# Reading the interface of a minibinder against a DUF1203 protein

The target is a DUF1203 domain-containing protein from Pseudomonadota, possibly a single domain of it: MTYRINGLAPDPFLKFYGLSDAALAESGVIRYEVETCPGFPDRIGMKDIAPGENALLLNYEHLPVSSPYRSCHAIFVQEGADRAYDRVGVVPEVMTRRAIALRGVDERGFIVDADIAQGNEIEPLIHRLFENSAVDYIHAHHAHNAKHGCFSGLIERV

The starting binder has 63 residues: GSEEEAEYDAIEKAMEKILYALQIAWYAIFAKGDDDDEELDRLDEMIFIIEQALQSFRMFRLQ

Two binder helices cover a site made of strands and loops. Helix 1 lies against a largely hydrophobic patch that includes target I30, L57, A74 and F76. Helix 2 runs from target N145, K147 and H148 to the loop carrying target P68, Y69 and R70.

All structures and binding effects here are predicted by a model, and none is an experimental result. Each candidate is compared with its parent, the best design so far, and its replacements carry forward only if it outperforms that parent. Residues belong to the binder unless marked as the target's.

## 1. D44S

The replacement D44S, in helix 2, is predicted to improve binding. Aspartate hydrogen-bonds to target N145 and H148; serine keeps the bond to that histidine and also packs against it. A small, neutral hydroxyl side chain may fit more comfortably here. This candidate becomes the parent.

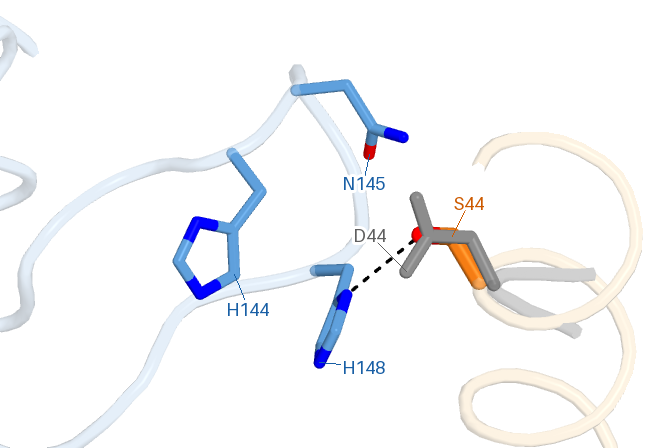
D44S beside target H144, N145 and H148, with the old side chain gray, the new one orange and target residues blue. In every panel, a dashed line is a polar contact in that particular model; some don't hold up in repeat predictions, and the text doesn't count them.

## 2. I24F

With I24F in helix 1, computed binding goes down. Isoleucine touches target I30, while phenylalanine also reaches target L57, L58 and A74. Nearby Y20, however, loses its packing on the last two and its hydrogen bond to the target N59 backbone. The larger ring seems to gain contacts at its neighbor's expense.

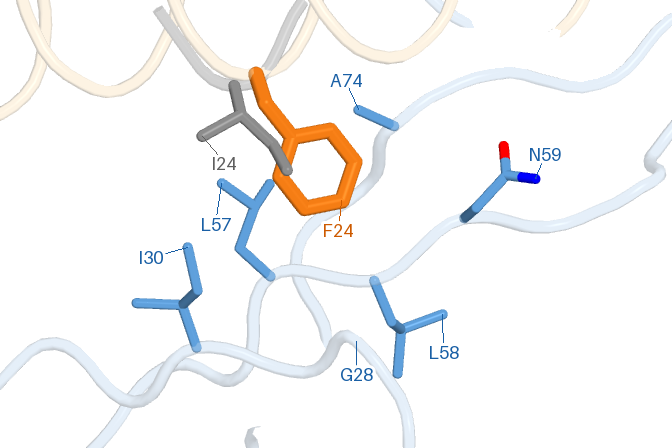
I24F among target I30, L57, L58 and A74.

## 3. Q23F and L62R

Combining Q23F and L62R is predicted to impair binding severely. In the parent, Q23 hydrogen-bonds to target H73 and the backbone of target A74, and L62 rests on target S67 and P68. The candidate cannot be placed reliably on the target, so its contacts are unknown, and either replacement could be responsible.

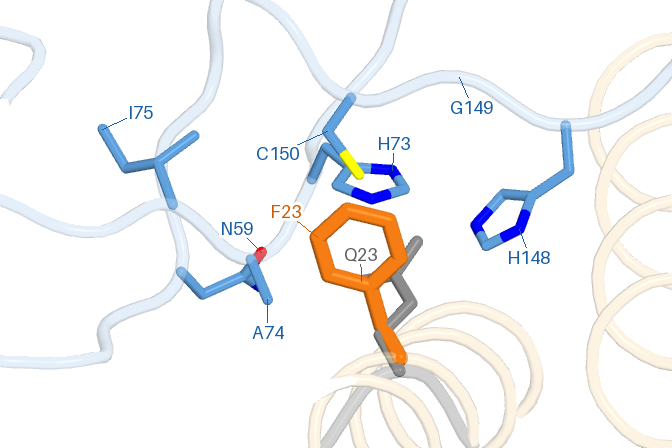
Q23F overlaid on the parent's pose, near target H73 and A74.

## 4. Y27D

The Y27D candidate is far inferior by the score. Tyrosine reaches from helix 1 to target L57, A74 and F76; with aspartate, no dependable bound arrangement emerges. A short, charged group is probably a poor match for this hydrophobic surface.

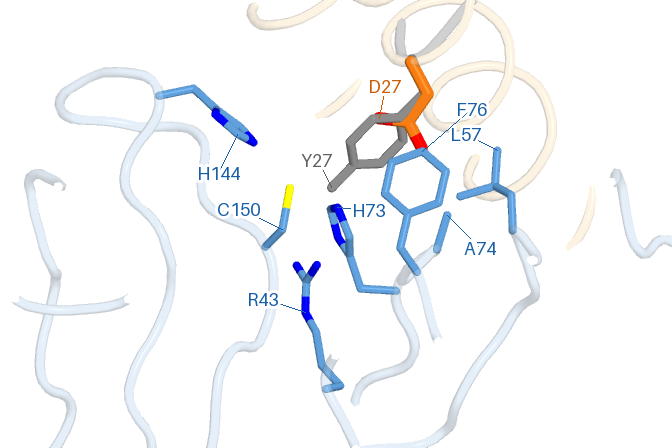
Y27D overlaid on the parent's pose, near target L57, A74 and F76.

## 5. S44T and L62S

Together, S44T and L62S underperform in silico. Threonine leans on target K147 instead of bonding to target H148. At the far end of helix 2, serine only grazes target P68, giving up leucine's packing, and Q55 loses that proline too. Either site could explain the decline, which comes despite a new hydrogen bond from Y27 to target H144.

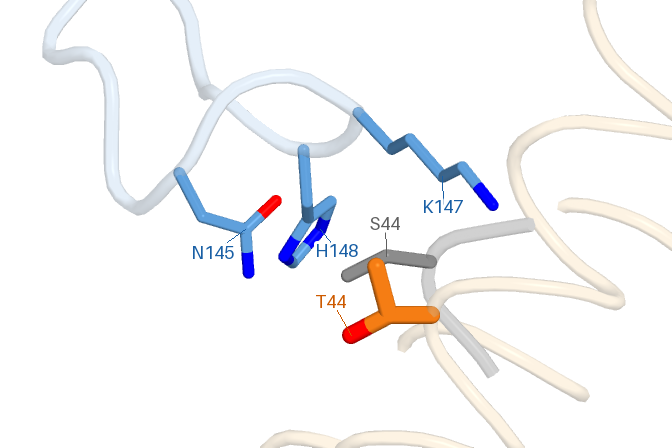
S44T with target N145, K147 and H148.

## 6. E45D and E51Y

The helix 2 pair E45D and E51Y is predicted to bind worse. Position 45 keeps its salt bridge to target K147, and position 51 trades faint contacts with target H73 and K147 for faint ones with target S71 and R103. L62 slips off target S67, but these small shifts offer no clear explanation.

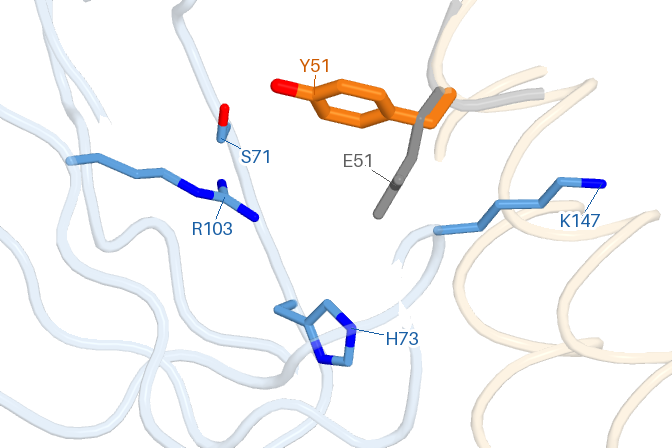
E51Y with target S71, H73, R103 and K147.

## 7. A28P and Q55N

Computed binding drops sharply with A28P and Q55N. Alanine scarcely meets target Y32, whereas proline contacts target L57. Asparagine gives up glutamine's packing on target P68 and Y69. Contacts also shift along helix 1, where Q23 loses its bond to target H73. Proline lacks a backbone amide hydrogen and may distort that helix, though its effect is not isolated.

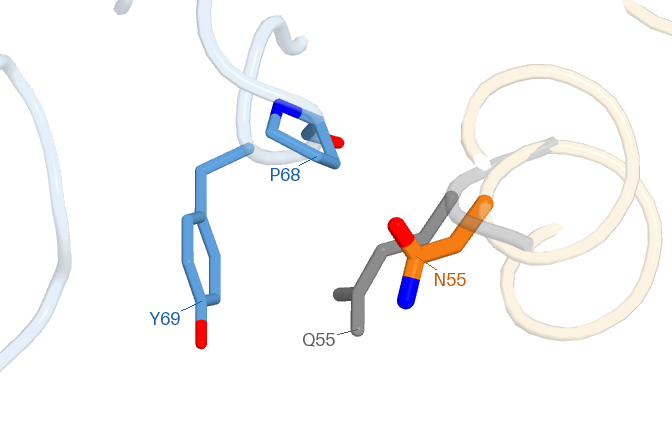
Q55N beside target P68 and Y69.

## 8. E12W

E12W, in helix 1, underperforms by a wide margin in silico. Glutamate forms a salt bridge with target R70, while tryptophan merely lies against it. The negative charge probably matters, perhaps especially because the binder's own positive R58 sits close to that arginine.

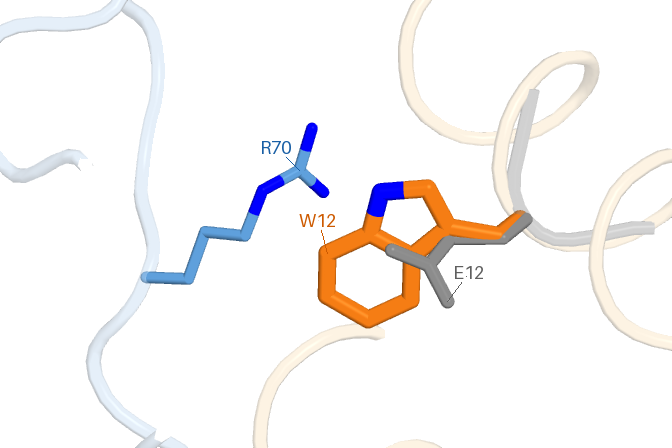
E12W next to target R70.

## 9. E45Y

The E45Y candidate is inferior by the score. A salt bridge to target K147 gives way to packing against the same lysine. Again, an aromatic contact appears not to repay the loss of a charge pair.

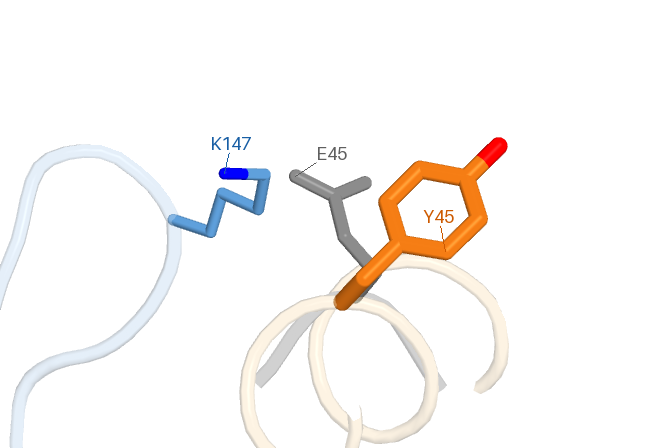
E45Y next to target K147.

## 10. M59W

With M59W in helix 2, computed binding goes up. Methionine contacts target P68; tryptophan holds that contact and extends to target F110, although L62 loses touch with target S67. The broad ring plausibly buries more hydrophobic surface. M59W joins D44S in the parent.

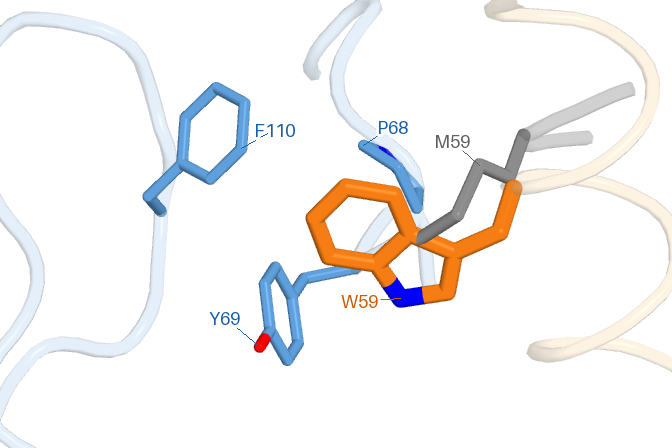
M59W with target P68, Y69 and F110.

## 11. F30L and A31K

A candidate carrying F30L and A31K is predicted to bind much worse. In the parent's helix 1, F30 covers target G39 and A31 nestles against target Y32 and F40. No trustworthy pose is found for the candidate. Lysine's charge may be unwelcome there, but losing the phenylalanine ring could also matter.

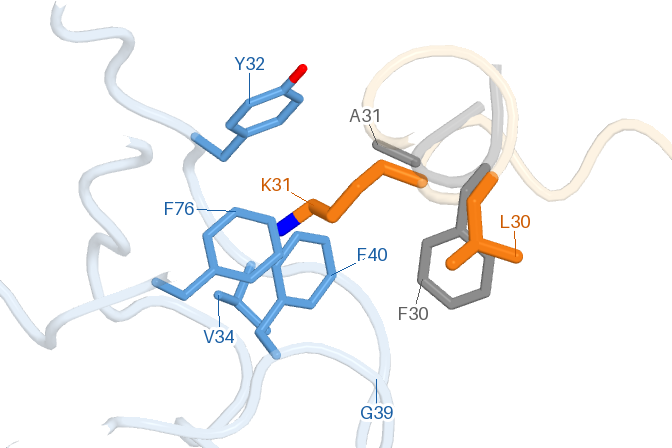
F30L and A31K overlaid on the parent's pose, near target Y32, G39 and F40.

## 12. W26Y

W26Y, in helix 1, leaves computed binding essentially unchanged. Both rings lie against target H144 and H148, suggesting that either aromatic serves. Added packing of Y27 on target H144 and F30 on target F40 brings no evident benefit, and the parent keeps tryptophan.

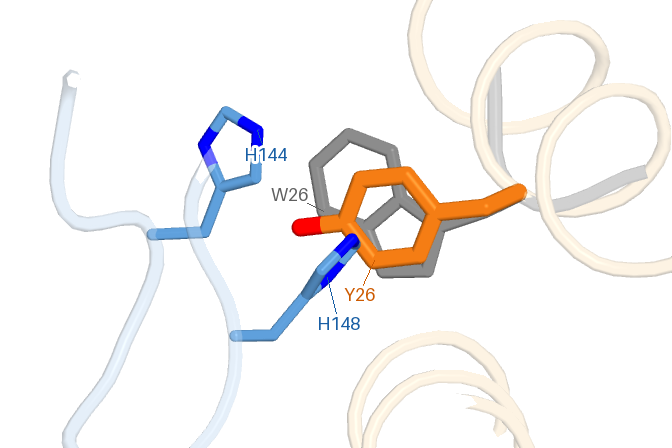
W26Y beside target H144 and H148.

## 13. W26D

At the same position, W26D is predicted to impair binding greatly. Aspartate hardly reaches the two target histidines, Q23 loses its hold on target H73, and S44 stops packing on target H148. Read alongside the tyrosine result, this suggests that a ring here both fills space and supports neighboring contacts.

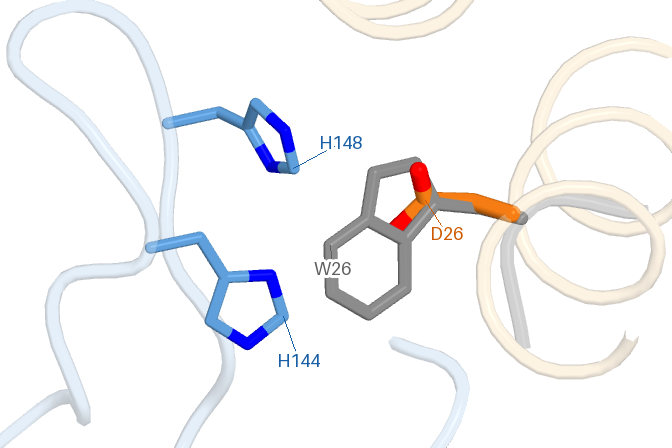
W26D beside target H144 and H148.

## 14. A31L and F48W

With A31L and F48W, the candidate is about level with the parent by the score. The larger side chains keep the same partners: target Y32 and F40 for position 31, and target K147 for position 48. Meanwhile, Y27 loses target A74 and F30 loses target G39. Neither replacement is kept.

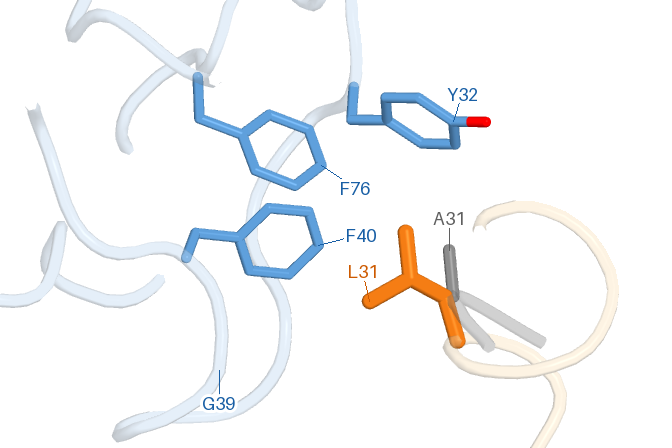
A31L with target Y32, G39, F40 and F76.

## 15. I24V and Q55L

The combination of I24V and Q55L outperforms the parent in silico. Valine preserves the contact with target I30. Leucine packs against target P68 and Y69, where the parent's glutamine meets only the tyrosine. Target H73 also changes hydrogen-bond partners, from Q23 to E51, and Y20 loses its bond to the target N59 backbone. A better hydrophobic fit at the loop is plausible, but neither replacement is tested alone. Both enter the parent.

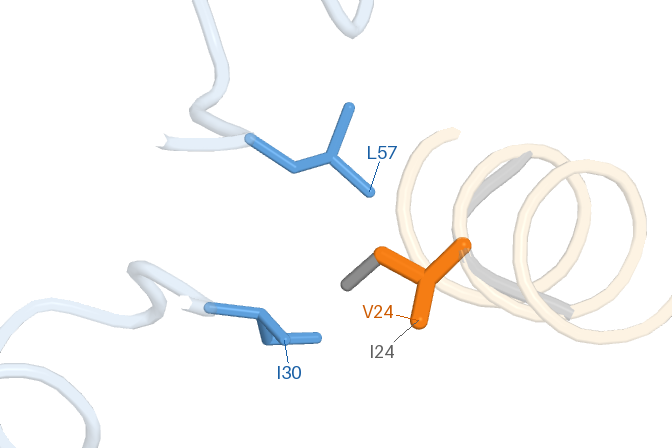
I24V beside target I30 and L57.

## 16. Y20W and Q23E

Y20W and Q23E together make little difference to predicted binding. Tryptophan gives up tyrosine's hydrogen bonds to the backbone of target G28 and L57 but adds packing on that leucine. Glutamate bonds to target H148 in place of the target A74 backbone, while E51 loses its bond to target H73. The parent stands.

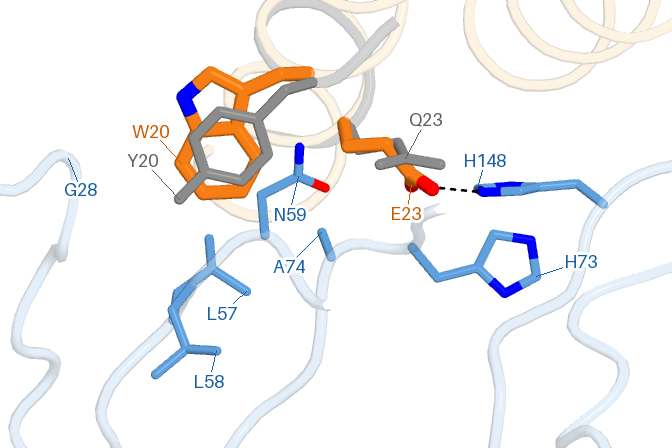
Y20W and Q23E with target G28, L57, H73, A74 and H148.

## 17. Y20W

On its own, Y20W is also roughly equal to the parent in silico and is not adopted. Tryptophan contacts target L57, L58, N59 and A74, and its extra packing may offset the missing hydrogen bonds. The comparison implies that Q23E is close to neutral too, at least alongside tryptophan.

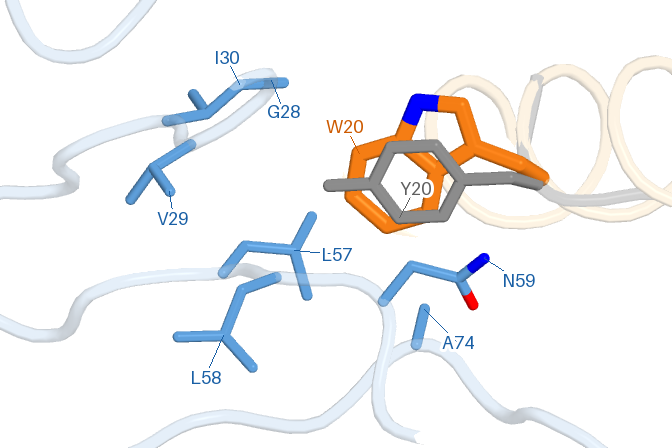
Y20W among target G28, L57, L58, N59 and A74.

## What this target wants

The best design carries D44S, M59W, I24V and Q55L. It has a confidently modelled interface and is predicted to bind far better than the starting binder.

Its sequence is: GSEEEAEYDAIEKAMEKILYALQVAWYAIFAKGDDDDEELDRLSEMIFIIEQALLSFRWFRLQ

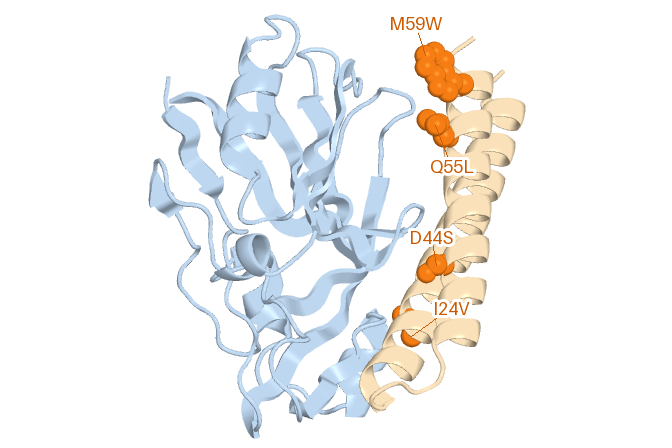
The final complex, with the target pale blue, the binder pale orange and side chains that differ from the start shown as orange spheres.

On helix 1, the predictions favor aromatic side chains: tyrosine or tryptophan at positions 20 and 26, and tyrosine at 27 over target L57, A74 and F76. Between them, position 24 appears to suit a modest aliphatic residue. On helix 2, they favor serine at 44 beside target H148 and tryptophan at 59 reaching target F110. Leucine at 55 against the target P68 loop is favored in combination with valine at 24. Glutamates at 12 and 45 supply charge partners for target R70 and K147.

The predictions argue against trading those salt bridges for rings, placing aspartate at 26 or 27, or crowding Y20 with phenylalanine at 24. Proline at 28, phenylalanine at 23, lysine at 31 and polar residues at 62 also warrant caution, although each appears only in a paired replacement.